Engineer: The target is superoxide dismutase [Cu-Zn]: SITIKHLCSKIDADKPQVTGQVLFRQSYSYGRLEALFYLDGFPLDNNQSSRAIHIHELGDLSNGCDSTGGHYNPFRVNHPRHPGDFGNFLPKEGKIRKYKTNLFATIFGPYSIMGRSVVIHEQEDDMGKGNNKASLENGNAGKRLACCVIGISNKNLPKCQLQPGQHKATQAVLLPTKIYG

The starting minibinder is: GEKDYDFADESVDVLGEMVFKKVSAKKIVKQVRKFVKKLKDDDEFVMFVIYMFYFLEGETKDEELKRKVYKALKEEAEKLGEKQVVGIAERNLQ

This is the structural model for those sequences.
């Protein structure tokens, strides 16, 4: 498996500074992608609104998060069926601490999200149920609050030992609890 | 639960094992069609197809098998009226 540690941040005078990391792990290319979302700095008085998190096509931060392009959509399908349409996350006390084990993106092969970006949005993803074109493109999730490029992390985490012919989900290894720091 | 596509993922695992055991393409395609009939909705079908593409493009170099599976997925998508999936399959049939 490959574990990716990455800090997501964008400096913006009008917004809280969201910080932290999103860690990915996947045992084989067609297996479930696991991710740990360990994020801080969300507004405390936002009436418990969810925040959308998506994979965007480009790992280009030359103009902050605006240069990351649209949702990564290699299969040319409508939102919310993009590989990186991770959905909505509800901050608690300004933090997101969420472990997901059923994500559809991959870190292997030609459809890999390596080198692309994670983007955290200011608003909730309408899950394609809005009555406009933007709903089918990006879920009307609003401004890009924070973003990061997906890269290779160091080898601090335990890994599942791959064996010949190992393509079964039954050998997935859970993330260690101490990676949360 | 919600966003839980365990059957699609497990079905791809079974199909992947068949490929590694060198089961014939005919039997693999037959099993693909059987699994498609058990998928709960169009969203699970799209996810199944995406998982199949991850496997076929990432784990096997058997181009004849890939073409037969993509063709079967296209035919199943046509039966379901899933135009986006038909497009995916057509782009991978060369």
């Amino acid at each position: 498996s490959i574990t990716i540690k990455h800090l997501c941040s964008k400096i913006d005078a009008d917004k809280p500074q969201v910080t932290g990391q999103v860690l990915f792990r996947q045992s084989y290319s067609y297996g479930r992608l696991e991710a740990l979302f360990y994020l801080d700095g969300f507004p405390l008085d936002n009436n418990q609104s969810s925040r959308a998190i998506h994979i965007h096509e480009l790992g280009d931060l030359s103009n902050g998060c605006d240069s990351t392009g649209g949702h990564y959509n290699p299969f040319r399908v409508n939102h919310p069926r993009h590989p990186g349409d991770f959905g909505n996350f509800l901050p608690k006390e300004g933090k997101i601490r969420k472990y997901k084990t059923n994500l559809f993106a991959t870190i292997f092969g030609p459809y890999s999200i390596m080198g692309r970006s994670v983007v955290i949005h200011e608003q909730e993803d309408d899950m394609g149920k809005g009555n406009n074109k933007a709903s089918l493109e990006n879920g009307n999730a609003g401004k890009r609050l924070a973003c990061c490029v997906i890269g290779i992390s160091n080898k601090n985490l335990p890994k599942c030992q791959l064996q010949p012919g190992q393509h079964k989900a039954t050998q997935a290894v859970l993330l260690p609890t101490k990676i949360y720091g | 639960g919600e966003k839980d596509y365990d059957f699609a993922d497990e079905s791809v695992d079974v199909l992947g094992e068949m490929v590694f055991k060198k089961v014939s393409a005919k039997k693999i395609v037959k099993q693909v069609r059987k699994f498609v009939k058990k998928l709960k909705d169009d969203d699970e079908f799209v996810m199944f197809v995406i998982y199949m593409f991850y496997f076929l493009e990432g784990e096997t170099k058997d181009e004849e098998l890939k073409r037969k599976v993509y063709k079967a997925l296209k035919e199943e998508a046509e039966k379901l009226g899933e135009k986006q999936v038909v497009g995916i399959a057509e782009r991978n049939l060369q």

Analyst: Every structure and binding outcome here is computed, not measured.

Engineer: The first step is Y5->A, at a binder loop tyrosine resting against target F104. Briefly, what happens to predicted binding?

Analyst: Essentially nothing. Alanine makes no lasting contact and the pose shifts, so the tyrosine's contact appears dispensable. The start remains the running best.

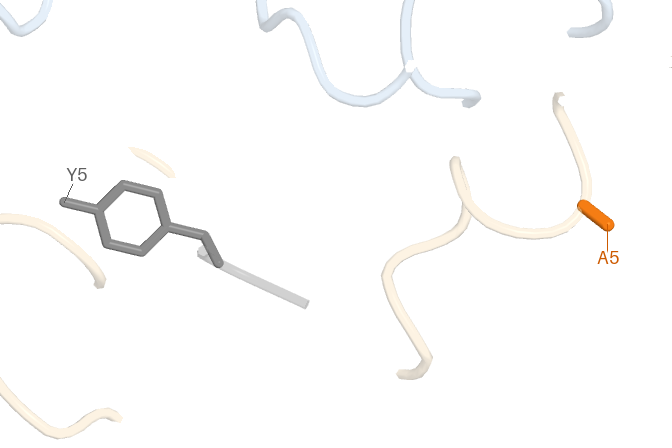
Y5->A, with the old binder overlaid on the new pose; old side chains are gray, new ones orange and target residues blue, though none is near enough to draw here. Throughout, dashed lines are the polar contacts of just the one model drawn; the text goes by what most predictions agree on, which may be fewer bonds.

Engineer: Binder R91, in helix 5, hydrogen-bonds to the target's F75 backbone and lies against its like-charged R76. Is R91->V predicted to bind more or less avidly?

Analyst: About equally, so R91 stays. Valine only grazes R76; relief from repulsion may offset the lost hydrogen bond.

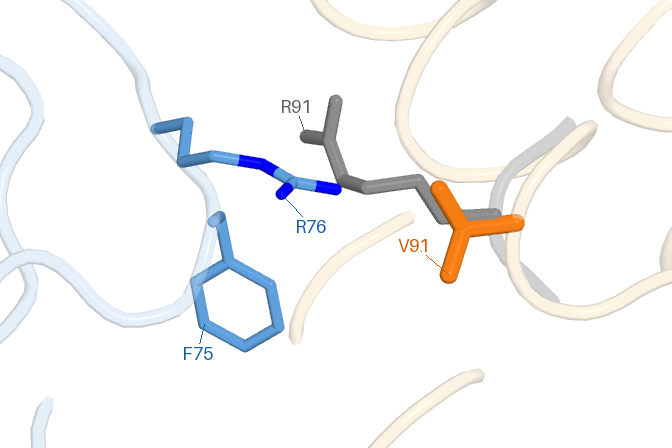
R91->V beside target F75 and R76.

Engineer: D6->I replaces a helix 1 aspartate salt-bridged to target R32. Pick the word for predicted binding: stronger or weaker?

Analyst: Neither, and D6 stays. Isoleucine has no stable partner, while binder E2 gains contact with target N102. This salt bridge seems to matter little.

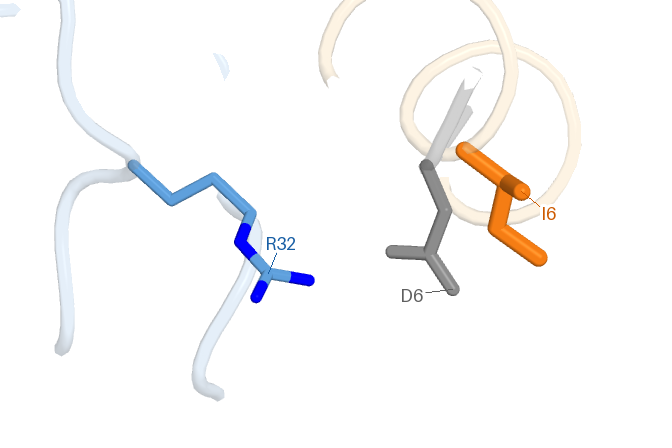
D6->I beside target R32.

Engineer: Binder loop residue E82 forms a salt bridge with target R81. Is E82->W a predicted upgrade?

Analyst: No, a downgrade, and it is dropped. No reliable pose emerges, so lost charge pairing is only a plausible cause.

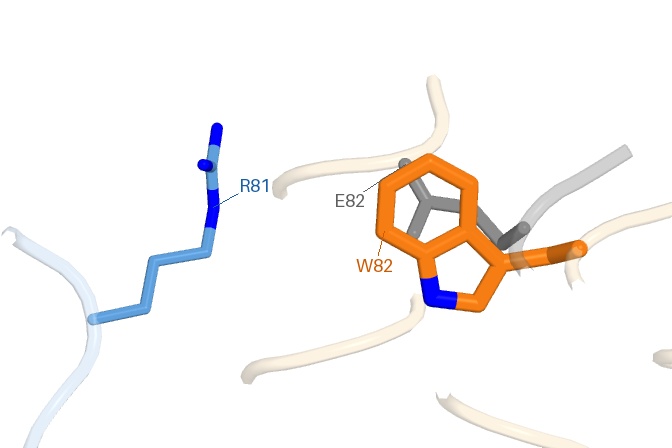
E82->W beside target R81.

Engineer: R91->D reverses the charge of the arginine touching target F75 and R76. Does it improve modelled binding, or is it a liability?

Analyst: A liability, so arginine stays. An acid might be expected to attract R76, but the binder's placement becomes uncertain, leaving no contacts to explain the result.

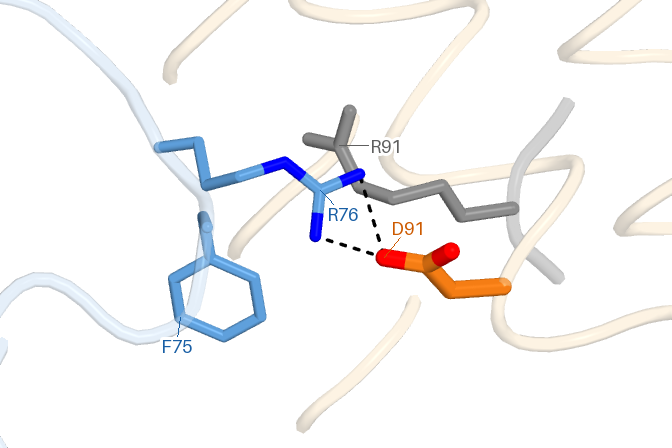
R91->D beside target F75 and R76.

Engineer: Y5->L puts leucine where tyrosine meets target F104. In short, what is the predicted effect?

Analyst: Little change, and it isn't kept. Leucine touches target N102 and F104, and binder I50 also reaches F104. However, binder Y54 loses target F104 and Y111, and binder E57 loses target P110, so gains and losses may cancel.

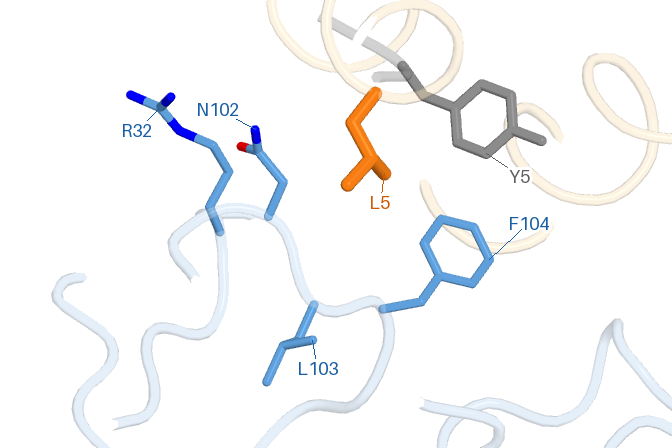
Y5->L among target R32, N102, L103 and F104.

Engineer: Binder V12, in helix 1, leans on target Y30. Would you expect V12->L to bind less or more avidly?

Analyst: About as avidly, by prediction, so valine stays. Leucine meets the same tyrosine, and its extra carbon apparently adds little.

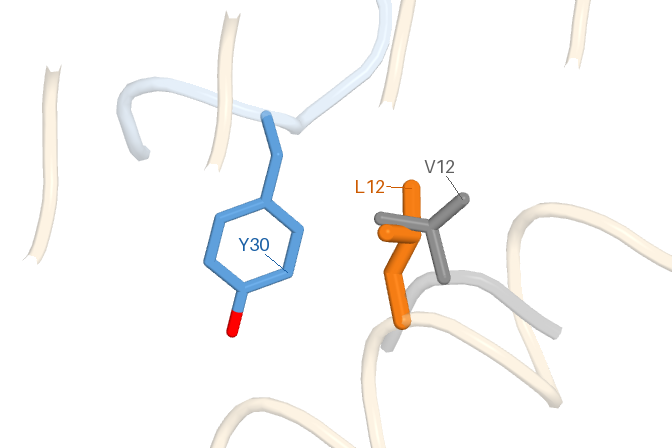
V12->L beside target Y30.

Engineer: Binder Y54, in helix 3, touches target F75, F104, T106 and Y111 and hydrogen-bonds to the F104 backbone. Is computed binding stronger or weaker with Y54->S?

Analyst: Weaker, with no dependable pose, so it is dropped. Serine is probably too short to cover that largely aromatic patch or reach the backbone.

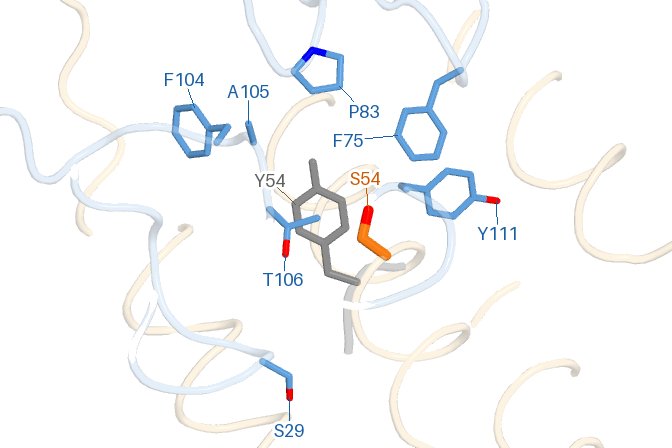
Y54->S among target residues including F75, F104, T106 and Y111.

Engineer: Binder E17, in helix 1, contacts target H167. Is E17->Y an upgrade over the running best?

Analyst: No, a predicted sideways move, and it isn't kept. Tyrosine finds no steady partner, and binder Y54 and E57 lose target Y111. The H167 contact looks peripheral.

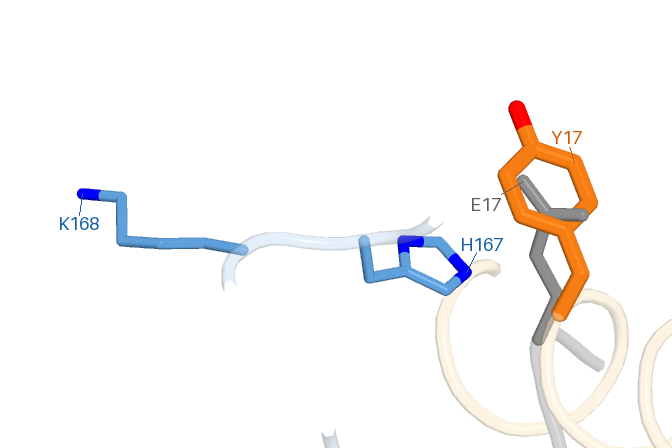
E17->Y beside target H167 and K168.

Engineer: E82->I gives target R81's salt-bridge partner a branched, nonpolar side chain. Does that help or hurt predicted binding?

Analyst: It hurts, and the pose is uncertain, so E82 stays. Two differently shaped hydrophobic residues now fare poorly here, suggesting that the negative charge matters.

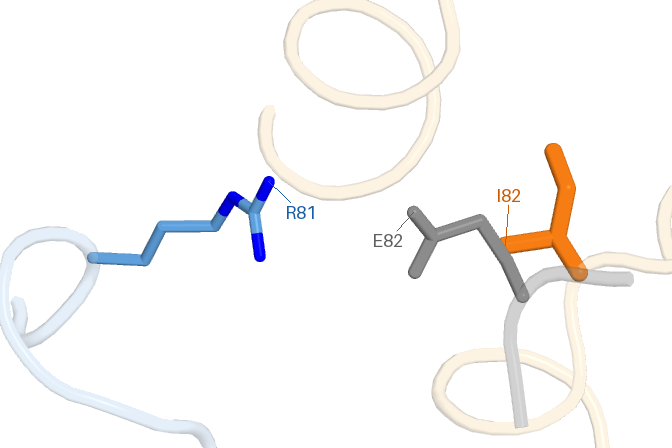
E82->I beside target R81.

Engineer: Binder V46, in helix 3, sits against target R81. Briefly, V46->Y and binding?

Analyst: A large predicted improvement, making this the running best. Tyrosine touches target V77, R81 and F104 and hydrogen-bonds to the R81 backbone. Its ring probably fills space valine cannot, while placing a hydroxyl within bonding reach.

Elsewhere, binder D42's backbone bonds to R81 and binder I50 reaches F104. Binder Y5 and Y54 stop packing against F104, and binder F53 leaves target F75.

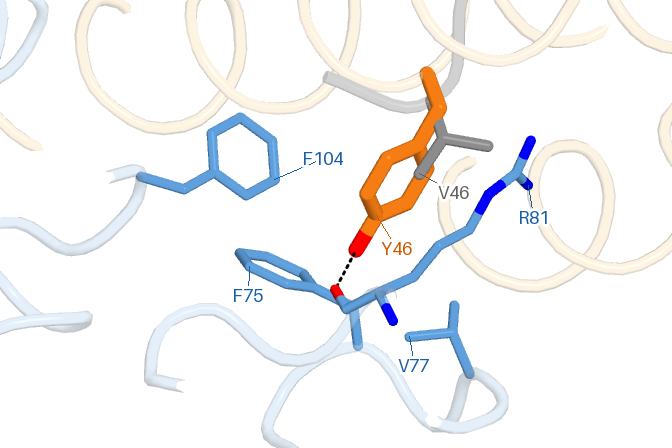
V46->Y among target F75, V77, R81 and F104.

Engineer: Binder Y54 now touches target Y30, F75, T106 and Y111, with hydrogen bonds to S29 and the F104 backbone. Does Y54->H bind more or less avidly?

Analyst: Equally, as predicted binding goes, so tyrosine stays. Histidine keeps Y30, T106 and the F104 bond, while binder F53 takes up F75 and Y111, though binder E57 and N92 lose contacts. Given serine's result on the earlier design, a ring that can hydrogen-bond may be what counts.

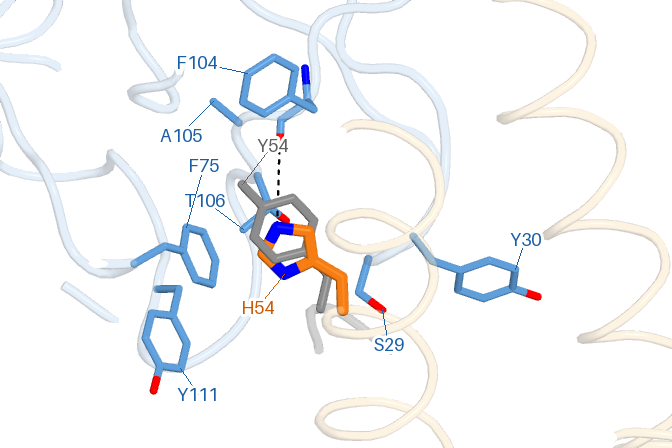
Y54->H among target residues including Y30, F75, F104 and T106.

Engineer: Binder loop residue E59 hydrogen-bonds to target S29, at both backbone and side chain, and touches Y30. Stronger or weaker with E59->F?

Analyst: Far weaker in the prediction, so it is dropped. Phenylalanine only brushes S29. Binder Y54 also loses S29 and Y30, and binder D42 loses its bond to target R81. Glutamate's oxygens likely anchor this edge in a way a nonpolar ring cannot.

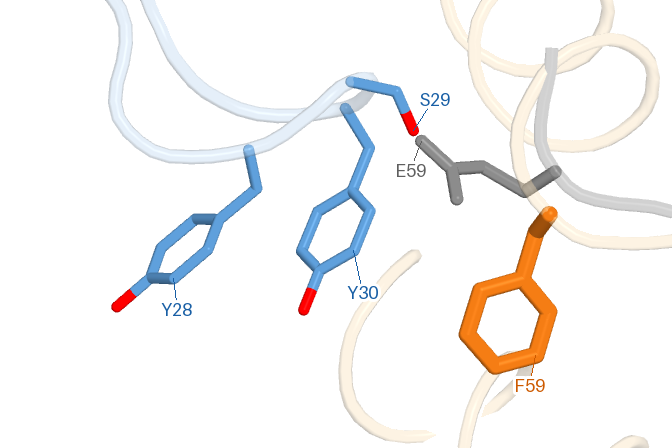
E59->F beside target Y28, S29 and Y30.

Engineer: Binder Y51, in helix 3, rests on target F104. Is Y51->R an upgrade?

Analyst: Yes, a predicted upgrade, and it joins Y46 in the running best. Arginine hydrogen-bonds to the target's G31 backbone and lies along its R32. Bonds from binder Y54 to target S29 and binder N92 to target Y111 disappear. A long, flexible donor reaching a backbone oxygen seems to outweigh both those losses and the nearby positive charge.

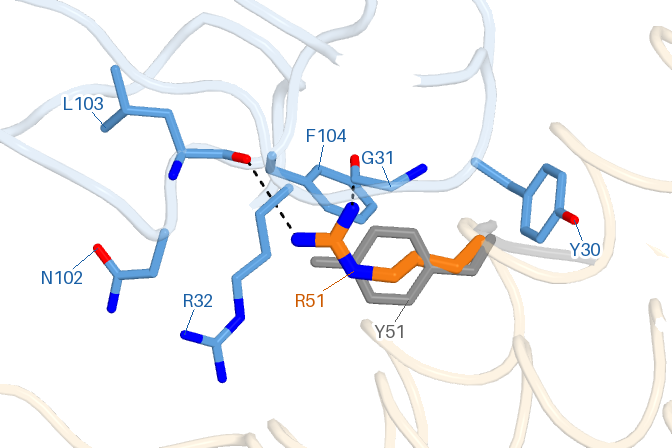
Y51->R among target residues including G31, R32 and F104.

Engineer: Binder D9, in helix 1, is salt-bridged to target R32. Does D9->F improve binding, or is it a liability?

Analyst: It improves predicted binding and is carried forward. Phenylalanine lies against target G31 and R32. Binder R51 gains target Y30 and a bond to the F104 backbone, and binder Y5 reaches target N102. Binder D43 loses its salt bridge to target R81, and binder Y46 loses target V77. Glycine's exposed backbone and arginine's long side chain plausibly offer a good surface for a flat ring.

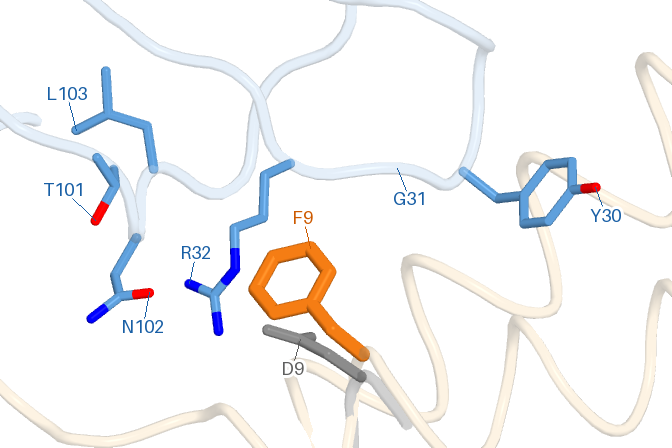
D9->F among target residues including Y30, G31 and R32.

Engineer: Binder loop residue K3 just grazes target N102. In brief, what does K3->G do to modelled binding?

Analyst: Next to nothing, so lysine stays. Glycine's backbone bonds to N102 and binder Q84 gains contact with target N78, but binder Y5 and R51 lose packing against target F104, perhaps an even trade.

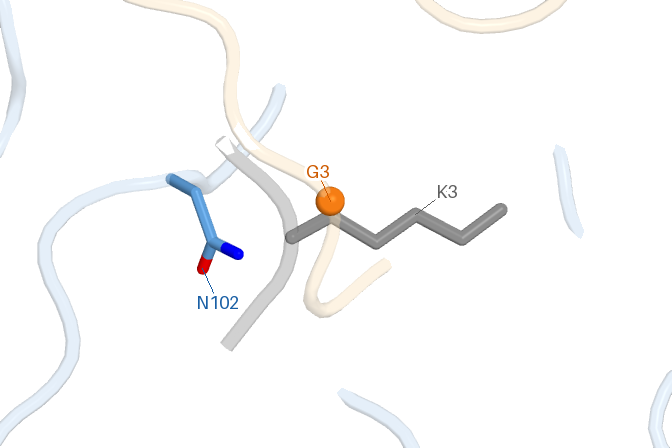
K3->G beside target N102.

Engineer: Binder Y46 touches target R81 and F104 and bonds to the R81 backbone. Is Y46->A predicted to bind less or more avidly?

Analyst: Less avidly, so tyrosine stays. Alanine still touches both residues but loses the hydrogen bond. Binder D43 regains R81, and binder M47 and I50 reach target N102 and F104 respectively, without making up the difference. Like the comparison with valine, this suggests that tyrosine's reach and hydroxyl matter.

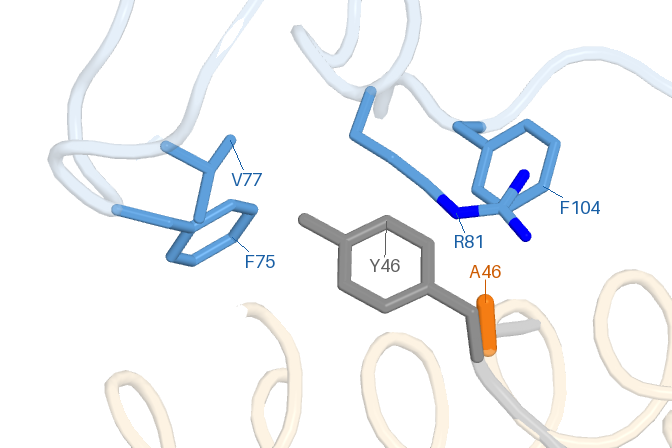
Y46->A among target F75, V77, R81 and F104.

Engineer: Which design is best overall?

Analyst: The one with the mutations V46->Y + Y51->R + D9->F, predicted to bind far better than the start, with a confidently modelled interface. Its sequence is: GEKDYDFAFESVDVLGEMVFKKVSAKKIVKQVRKFVKKLKDDDEFYMFVIRMFYFLEGETKDEELKRKVYKALKEEAEKLGEKQVVGIAERNLQ

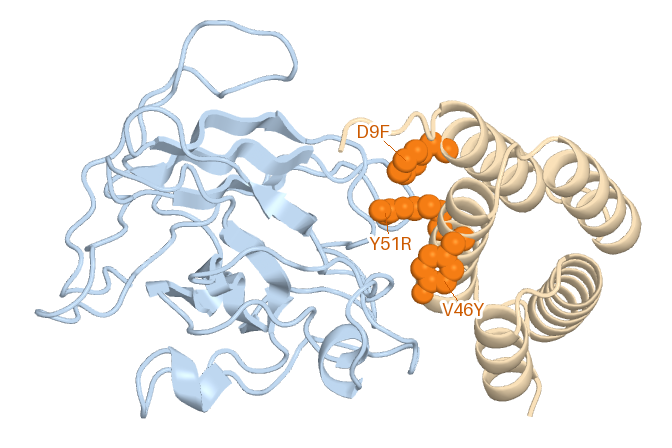
The final complex, with the target pale blue, the binder pale orange and side chains that differ from the start as orange spheres.

Engineer: What does this target want from a binder?

Analyst: The predictions favor side chains that cover its loops while hydrogen-bonding to their backbone. Binder helix 3 carries much of this: tyrosine at 46 for target R81, arginine at 51 for target G31 and L103 through A105, and tyrosine or histidine at 54 for target F104. Around that core, they favor phenylalanine at 9 against target G31 and R32, glutamate at 59 for target S29, and glutamate at 82 for target R81.

They disfavor small residues at binder positions 46 and 54, hydrophobic replacements at 59 and 82, and aspartate at 91. Positions 3, 5, 6, 12 and 17 tolerate the mutations tried, without predicted gain. Each salt bridge needs its own judgment: either acid facing target R32 can be replaced singly, whereas the predictions favor keeping binder E82.